The starting design was a nanobody of 112 residues, directed against a bacterial molybdopterin synthase sulfur carrier subunit.

Target sequence: MFNVTVEYFASLREQSGVDQEQVQVRARNYLELYRELQSKHGFDLDAAHVQVAVNDEFTLMSHPVQEGVRVVFIPPIAGG

Starting nanobody: EVQLVESGGGLVQAGGSLRLSCVASGIITDMHMAAWYRQPPGNERDWVATIVAKLTMYADSVKGRFTVSRDNAKNTLYLQMNSLEPEDTATYYCWDDDRKIWGQGTLVTVSS

Predicted complex (target, then binder):
Amino acid sequence: MFNVTVEYFASLREQSGVDQEQVQVRARNYLELYRELQSKHGFDLDAAHVQVAVNDEFTLMSHPVQEGVRVVFIPPIAGG
Amino acid sequence: EVQLVESGGGLVQAGGSLRLSCVASGIITDMHMAAWYRQPPGNERDWVATIVAKLTMYADSVKGRFTVSRDNAKNTLYLQMNSLEPEDTATYYCWDDDRKIWGQGTLVTVSS
Repeated sequence: MFNVTVEYFASLREQSGVDQEQVQVRARNYLELYRELQSKHGFDLDAAHVQVAVNDEFTLMSHPVQEGVRVVFIPPIAGG
Repeated sequence: EVQLVESGGGLVQAGGSLRLSCVASGIITDMHMAAWYRQPPGNERDWVATIVAKLTMYADSVKGRFTVSRDNAKNTLYLQMNSLEPEDTATYYCWDDDRKIWGQGTLVTVSS
């Protein structure tokens, strides 16, 4: 059980309806976290197209979730 | 209402440097996700760099030579371009992903 803050940008922000949220999750890694939030919010993007950063550092989706971290899921940028 | 205005372009010799600015006019609460693109003459617009939260990302062709940064107090996005090459010649555009708007562009010409 982890308490994390998740920030959303671009299509993820649009589809979640929020800029950020604090969540309590049992996800073991950031891939599981993304998929849980994807189910909750209805995100269209597959995890393979999303990058994750934790406390301002890019990390692997396979990295274990840590208590109290700030997580950013970064979708591809749309230009035009 | 909100407009992006790029500046800092010009003619520079290969190996030189330029600093581009993108100023957001109007009342800006924030630019959460923003980028620089460039359009070489006769070509499509290519991604150059993105800033999102405190993270930066770069196209391979500019990595190590270009730096994107943001000054929130001035509502300004910057692109520092070093070690310029003729292949960097393009019109450079600022993109605000939150508002889905482009700036009008600033021309950079790198002579050999």

Numbering runs sequentially along each chain and follows no antibody scheme. All structures and binding outcomes here were computed, not measured in the lab.

In CDR1, the binder's H32 lay against target F9, and M33 against target I77. In CDR2, binder V52 met target F9 and I74, binder A53 met F9, and binder K54, L55 and M57 covered target A53, D56 and F58. The target's tail, I77 to G80, rested against CDR3 residues W95 and D97 and framework residues Y37 and W102, while binder D98 formed a salt bridge with target R13. Each variant was made from the best design so far, called the template.

Our calculations indicated that M to R at position 33, with L to V at position 55, strongly disfavored complex formation. Binder M33 had touched target I77, and L55 target A53, D56 and F58, but the variant could not be placed reliably. A charge beside nonpolar I77 is a plausible cause, although this pair alone could not settle the matter.

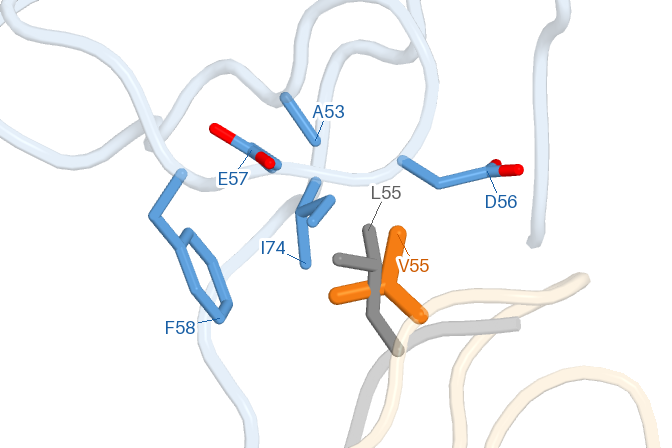
L to V at position 55 near target A53, D56 and F58, with the old side chain gray, the new one orange and target residues blue. Each close-up shows one of several predicted models, with close polar atoms joined by dashes; the text follows the consensus of the predictions, so the two can differ.

The predicted effect on affinity of K to D at position 54, with L to I at position 55, was detrimental. Binder I55 kept the leucine's partners and added target V72 and I74. However, where K54 had rested against target D56, the aspartate set one negative charge near another, and repulsion may have outweighed the added packing.

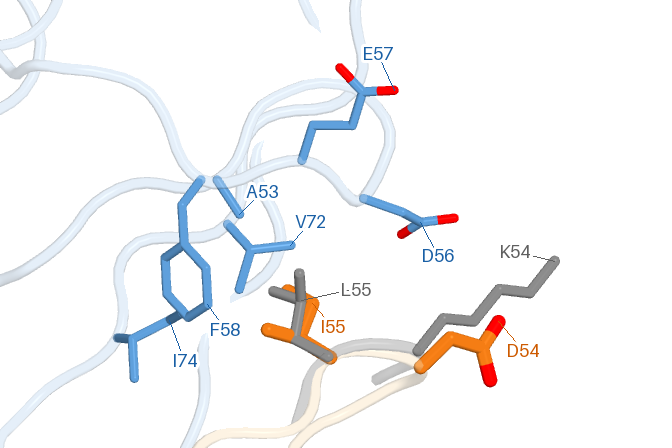
K to D at position 54 and L to I at position 55, near target D56, F58, V72 and I74.

The variant with V to K at position 52 was predicted to bind far less tightly than the template. Binder V52 had nestled against target F9 and I74, and with lysine no dependable arrangement emerged. Burying a long, charged side chain among hydrophobic ones is usually costly.

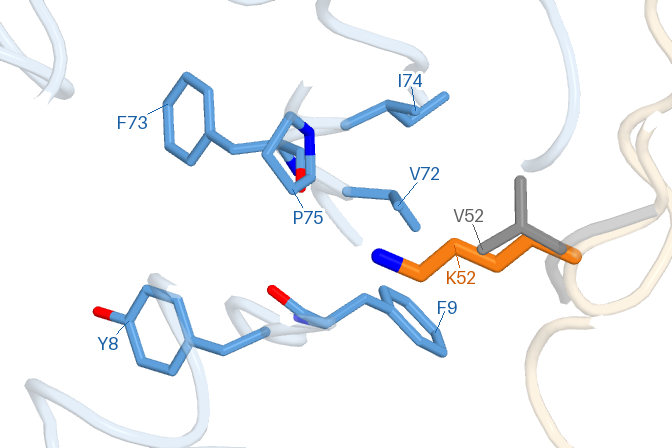
V to K at position 52, with the variant laid onto the earlier pose near target F9 and I74.

With M to K at position 31, predicted engagement with the target intensified. This CDR1 methionine had made no lasting contact, whereas lysine formed a salt bridge with target D19 and a backbone hydrogen bond to target R13. Binder M33 also gained target P75, while H32 eased away from F9. Pairing an idle position with a nearby opposite charge probably helped, and this variant became the template.

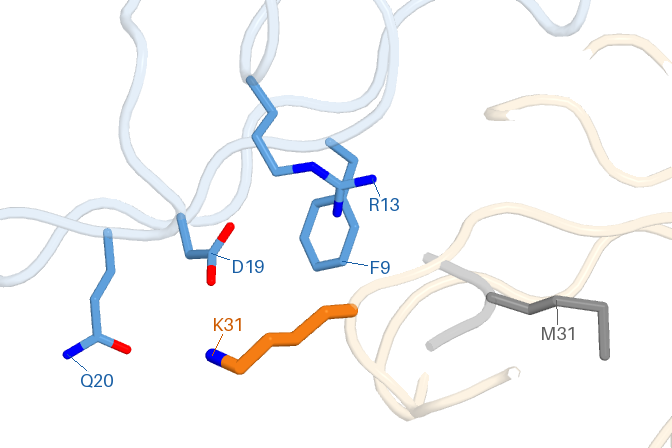
M to K at position 31, with the old binder laid onto the new pose near target R13 and D19.

D to T at position 97 was likely a setback. Binder D97 had touched target I77 and hydrogen-bonded to the backbone of A78; threonine only grazed A10, P76 and I77. Binder W95 and W102 also lost contacts with the terminal glycines, suggesting a looser hold on the tail.

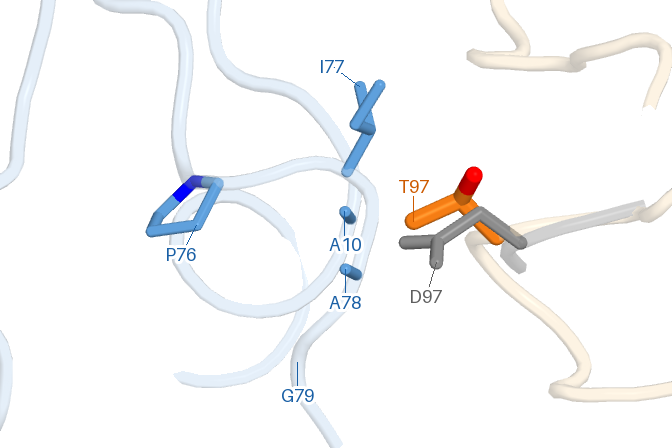
D to T at position 97, near target P76, I77 and A78.

With M to E at position 33, the binder was expected to bind much more loosely. The methionine had lain among target I74, P75 and I77, and the glutamate variant found no convincing position. Both charges had now fared badly here, consistent with a site that needs a nonpolar side chain.

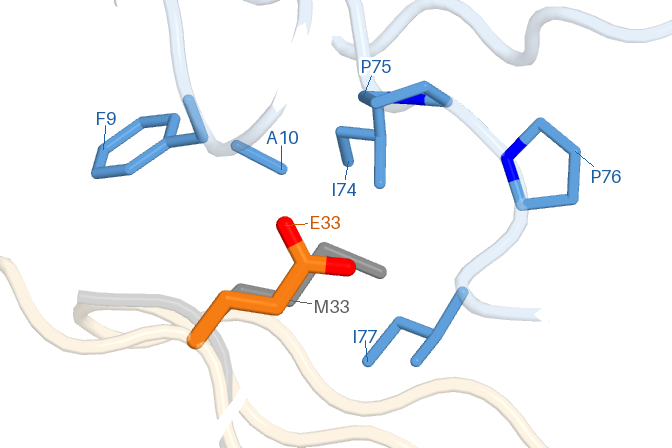
M to E at position 33, near target I74, P75 and I77.

Calculations indicated that H to D at position 32, with A to L at position 34, was neutral toward complex formation. Binder H32 had only brushed target F9 and R13, and A34 had brushed I77. Neither replacement held a contact, so apparently little was at stake. The template was kept.

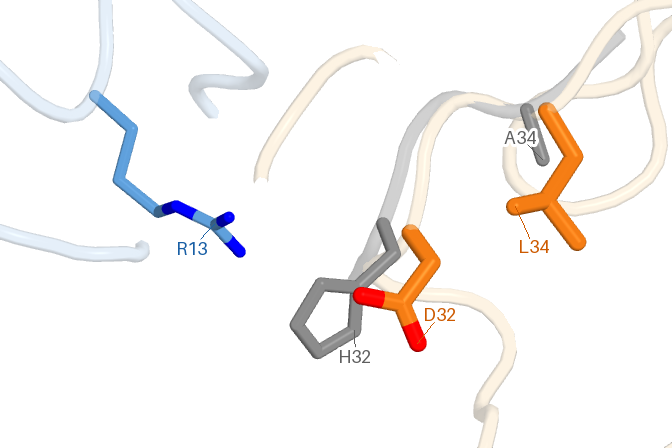
H to D at position 32 and A to L at position 34, near target R13.

H to F at position 32, with W to N at position 95, had a detrimental effect on computed affinity. Binder F32 skimmed target F9 and R13 much as histidine had. W95, however, had supported target I77, G79 and G80, and the small, polar asparagine kept none of these. Losing the broad ring is the likelier explanation, though it was not tested alone.

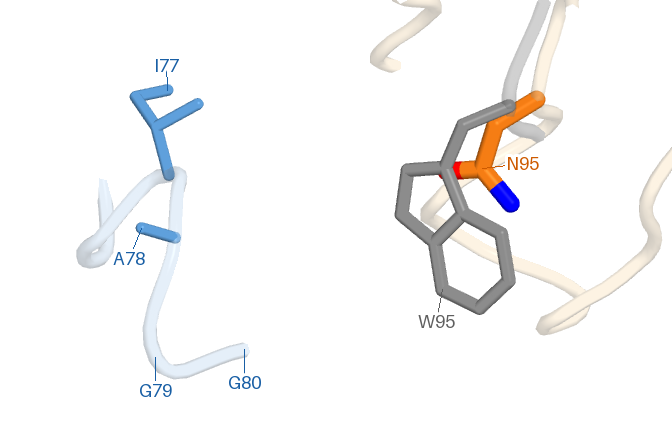
W to N at position 95, near target I77, G79 and G80.

The variant with D to Y at position 97 was predicted to bind more tightly than the template. Aspartate had hydrogen-bonded to the backbone of target A78; tyrosine bonded to the backbone of I77 instead and lay against that residue. Binder Y37 gained hydrogen bonds to the backbone of target I77 and G79, and M33 reached F9. Tyrosine seems to suit a tail that offers both a nonpolar side chain and exposed backbone. This became the template.

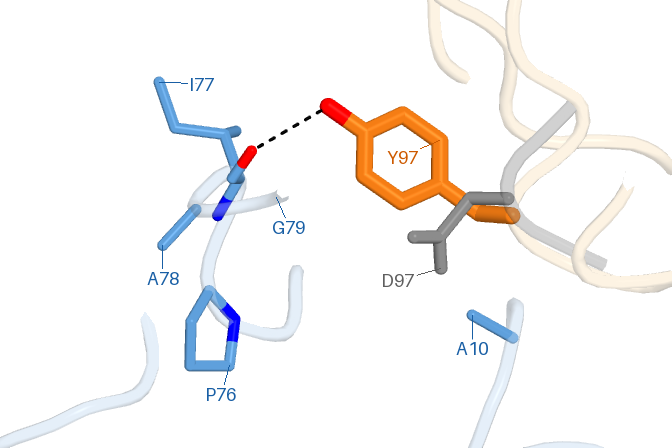
D to Y at position 97, near target I77 and A78.

Modelled engagement faded sharply with A to P at position 53. The binder's proline touched target F9 just as alanine had, but the binder shifted and its Y37 lost the hydrogen bonds to the tail. Proline restricts the backbone and may have reshaped CDR2.

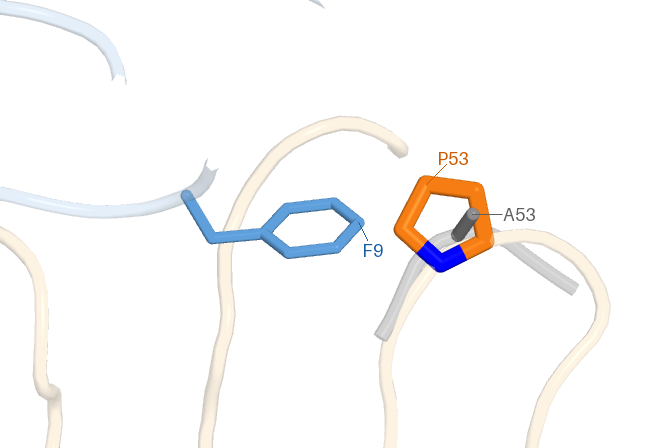
A to P at position 53, with the old binder laid onto the new pose near target F9.

V to M at position 52 was likely a step backward. Methionine met the same target residues, F9 and I74, so the contacts offer no clear explanation. Together with the lysine result, this suggests that compact valine fits better than a long, flexible chain.

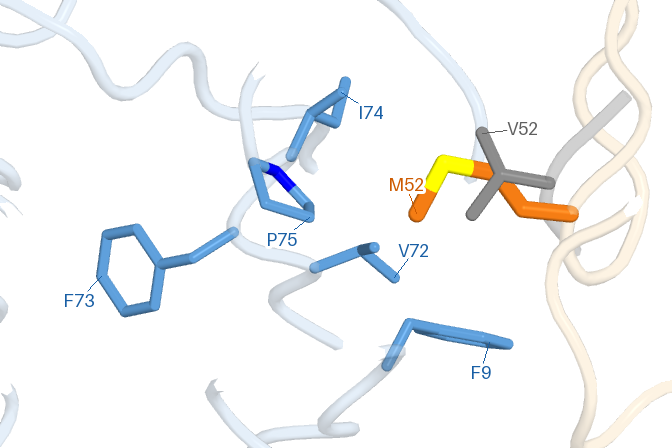
V to M at position 52, near target F9 and I74.

With H to Y at position 32, the binder was expected to bind about as well as the template. Histidine's glancing contacts with target F9 and R13 gave way to firmer contact with R13. That brought no evident benefit, and H32 was retained.

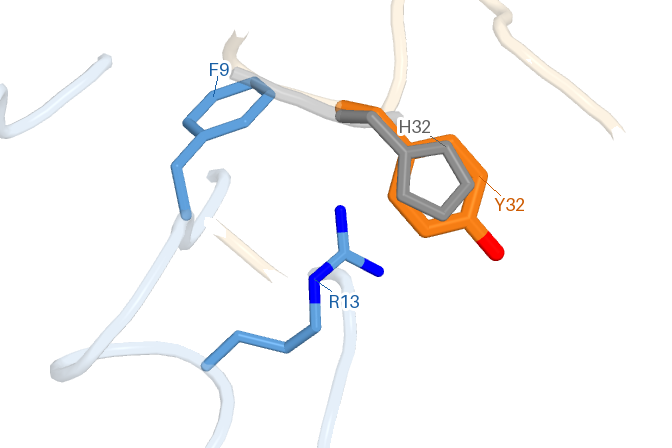
H to Y at position 32, near target F9 and R13.

Our calculations indicated that L to I at position 55, with M to D at position 57, disfavored complex formation. Binder I55 traded target E57 for V72 and I74. Binder M57 had bridged target F58 and I77, but aspartate reached only F58, and Y37 lost its hydrogen bond to I77. A charge probably suits this nonpolar surface poorly, although isoleucine, present in both unfavorable pairs that contained it, may share the blame.

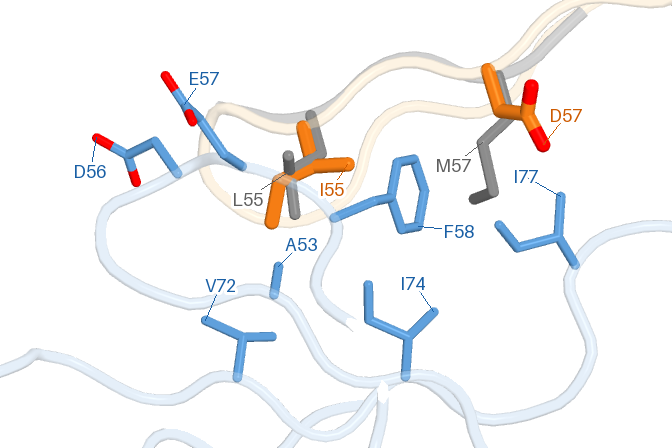
L to I at position 55 and M to D at position 57, near target F58, I74 and I77.

The predicted effect of D to G at position 30, with Y to W at position 97, was severely detrimental. Binder D30 had merely grazed target F9, and glycine made no stable contact. Tryptophan lay against target A78 and G79, giving up the tyrosine's packing and hydrogen bond at I77. That loss seems the likelier cause, though glycine may also have loosened CDR1.

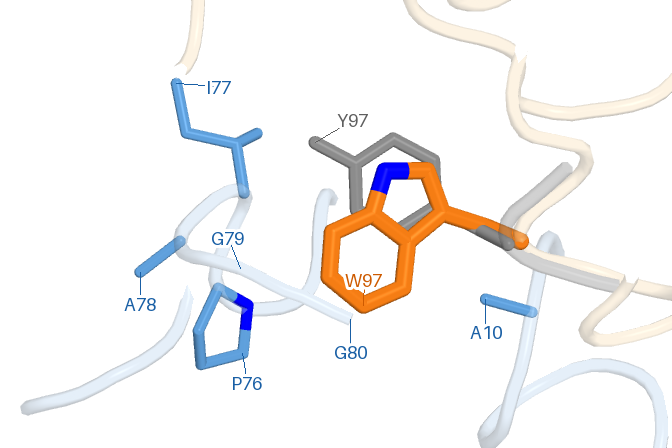
Y to W at position 97, near target I77, A78 and G79.

The variant with T to I at position 29 and D to S at position 30 was predicted to bind more tightly than the template. Neither new CDR1 residue held a contact with the target, and the faint touch of D30 on target F9 disappeared. The contacts do not explain the gain, and neither substitution can be credited alone. Both were carried into the new template.

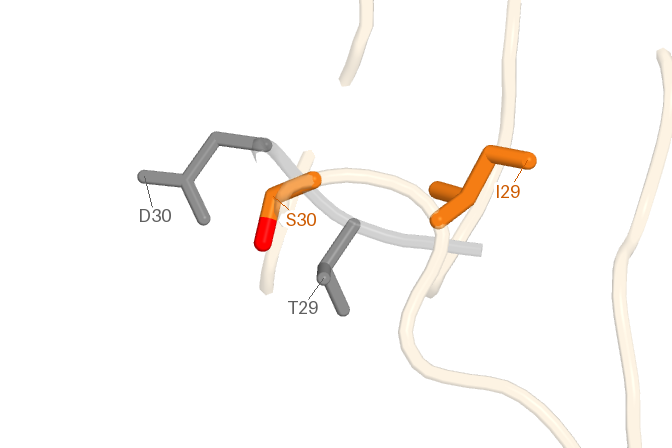
T to I at position 29 and D to S at position 30, with no target residue close enough to draw.

Predicted engagement remained steady with D to L at position 98. Leucine still touched target A10 but gave up the hydrogen bond to its backbone and the salt bridge with R13; binder H32 also lost its hydrogen bond to R13. Such polar bonds compete with water and may add little overall. The template kept D98.

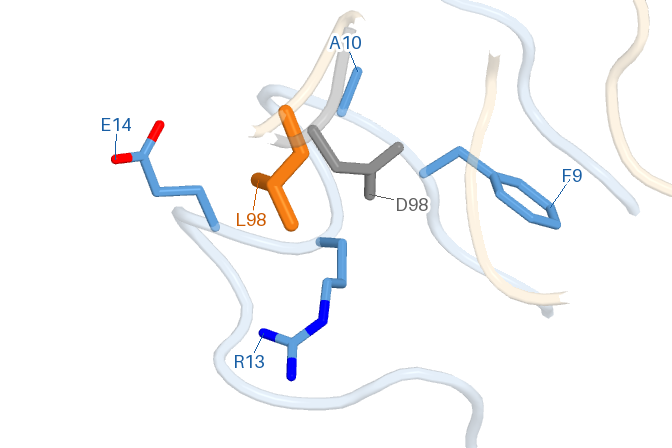
D to L at position 98, near target A10 and R13.

L to V at position 55, now on its own, was likely a wash. Valine kept target D56 and F58 while losing target A53 and E57, and the template was unchanged. This points to arginine at position 33 as the trouble in the first variant, although the template had since changed.

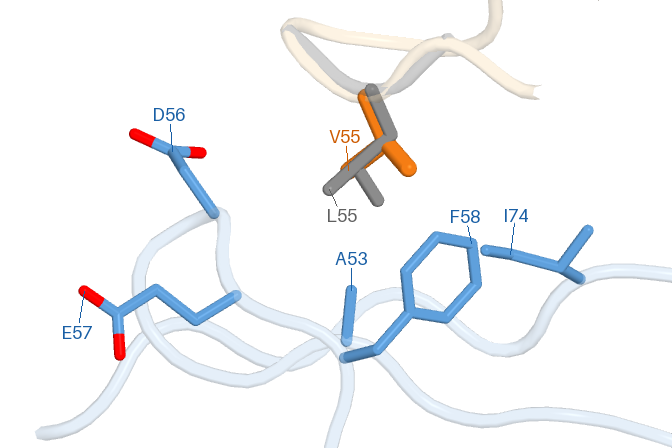
L to V at position 55, near target A53, D56, E57 and F58.

With M to L at position 33, the binder was expected to bind far more loosely. Methionine had spanned target F9, P75 and I77, whereas leucine touched A10 and P75, and binder A53 lost F9 too. Being nonpolar was evidently not enough: the site seems also to need methionine's slender reach.

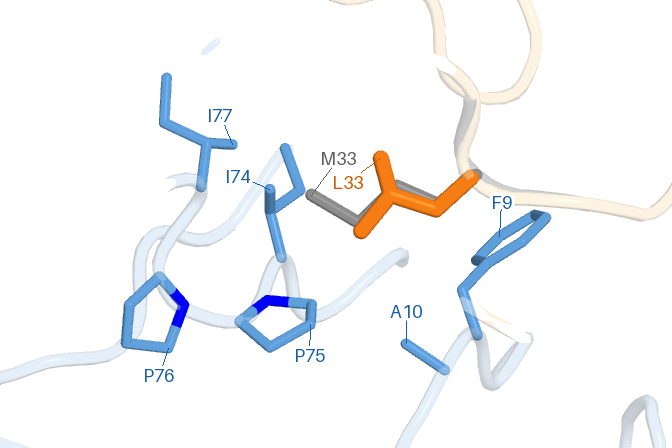
M to L at position 33, near target F9, A10, P75 and I77.

Calculations indicated that L to H at position 55 strongly disfavored complex formation. Histidine met the same target residues as leucine, A53, D56, E57 and F58, but binder K54 now lay near the like charge of target R70. That repulsion, or a polar ring fitting poorly where leucine and valine had served, may account for the drop.

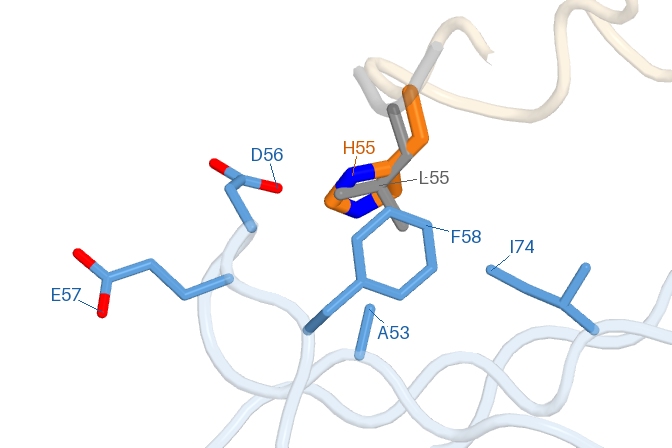
L to H at position 55, near target A53, D56, E57 and F58.

The best design combined T to I at position 29, D to S at position 30, M to K at position 31 and D to Y at position 97. It was predicted to bind far better than the start, with a confidently modelled interface.

Final nanobody: EVQLVESGGGLVQAGGSLRLSCVASGIIISKHMAAWYRQPPGNERDWVATIVAKLTMYADSVKGRFTVSRDNAKNTLYLQMNSLEPEDTATYYCWDYDRKIWGQGTLVTVSS

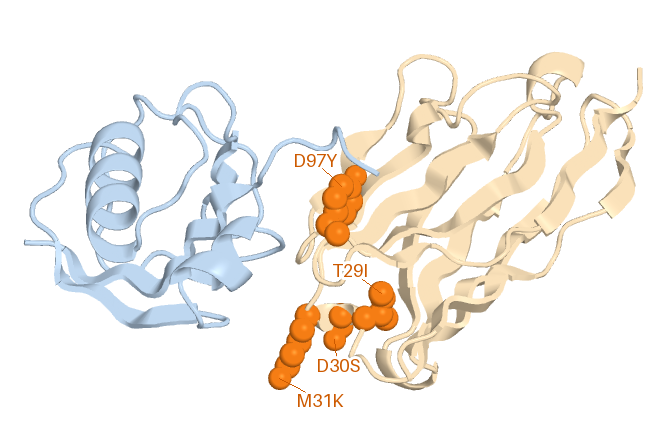
The final complex, with the target pale blue, the binder pale orange and the side chains that differ from the start as orange spheres.

Against this target, the predictions favor close nonpolar packing over F9, F58, I74, P75 and I77. On the binder, that means methionine at position 33, compact valine at 52, alanine at 53, leucine or valine at 55 and probably methionine at 57. They favor tyrosine at 97, which joins Y37 in hydrogen-bonding to the backbone of target I77, and probably tryptophan at 95. Lysine at 31 helped, though its salt bridge to target D19 was not a steady feature of the final model, and I29 with S30 helped for reasons the contacts leave open. Positions 32 and 98 appear tolerant.

The predictions argue against charges in the nonpolar center, leucine at 33, longer side chains at 52, proline at 53, histidine at 55 and threonine at 97. Less certainly, they also argue against tryptophan at 97 and an acidic residue at 54, beside target D56.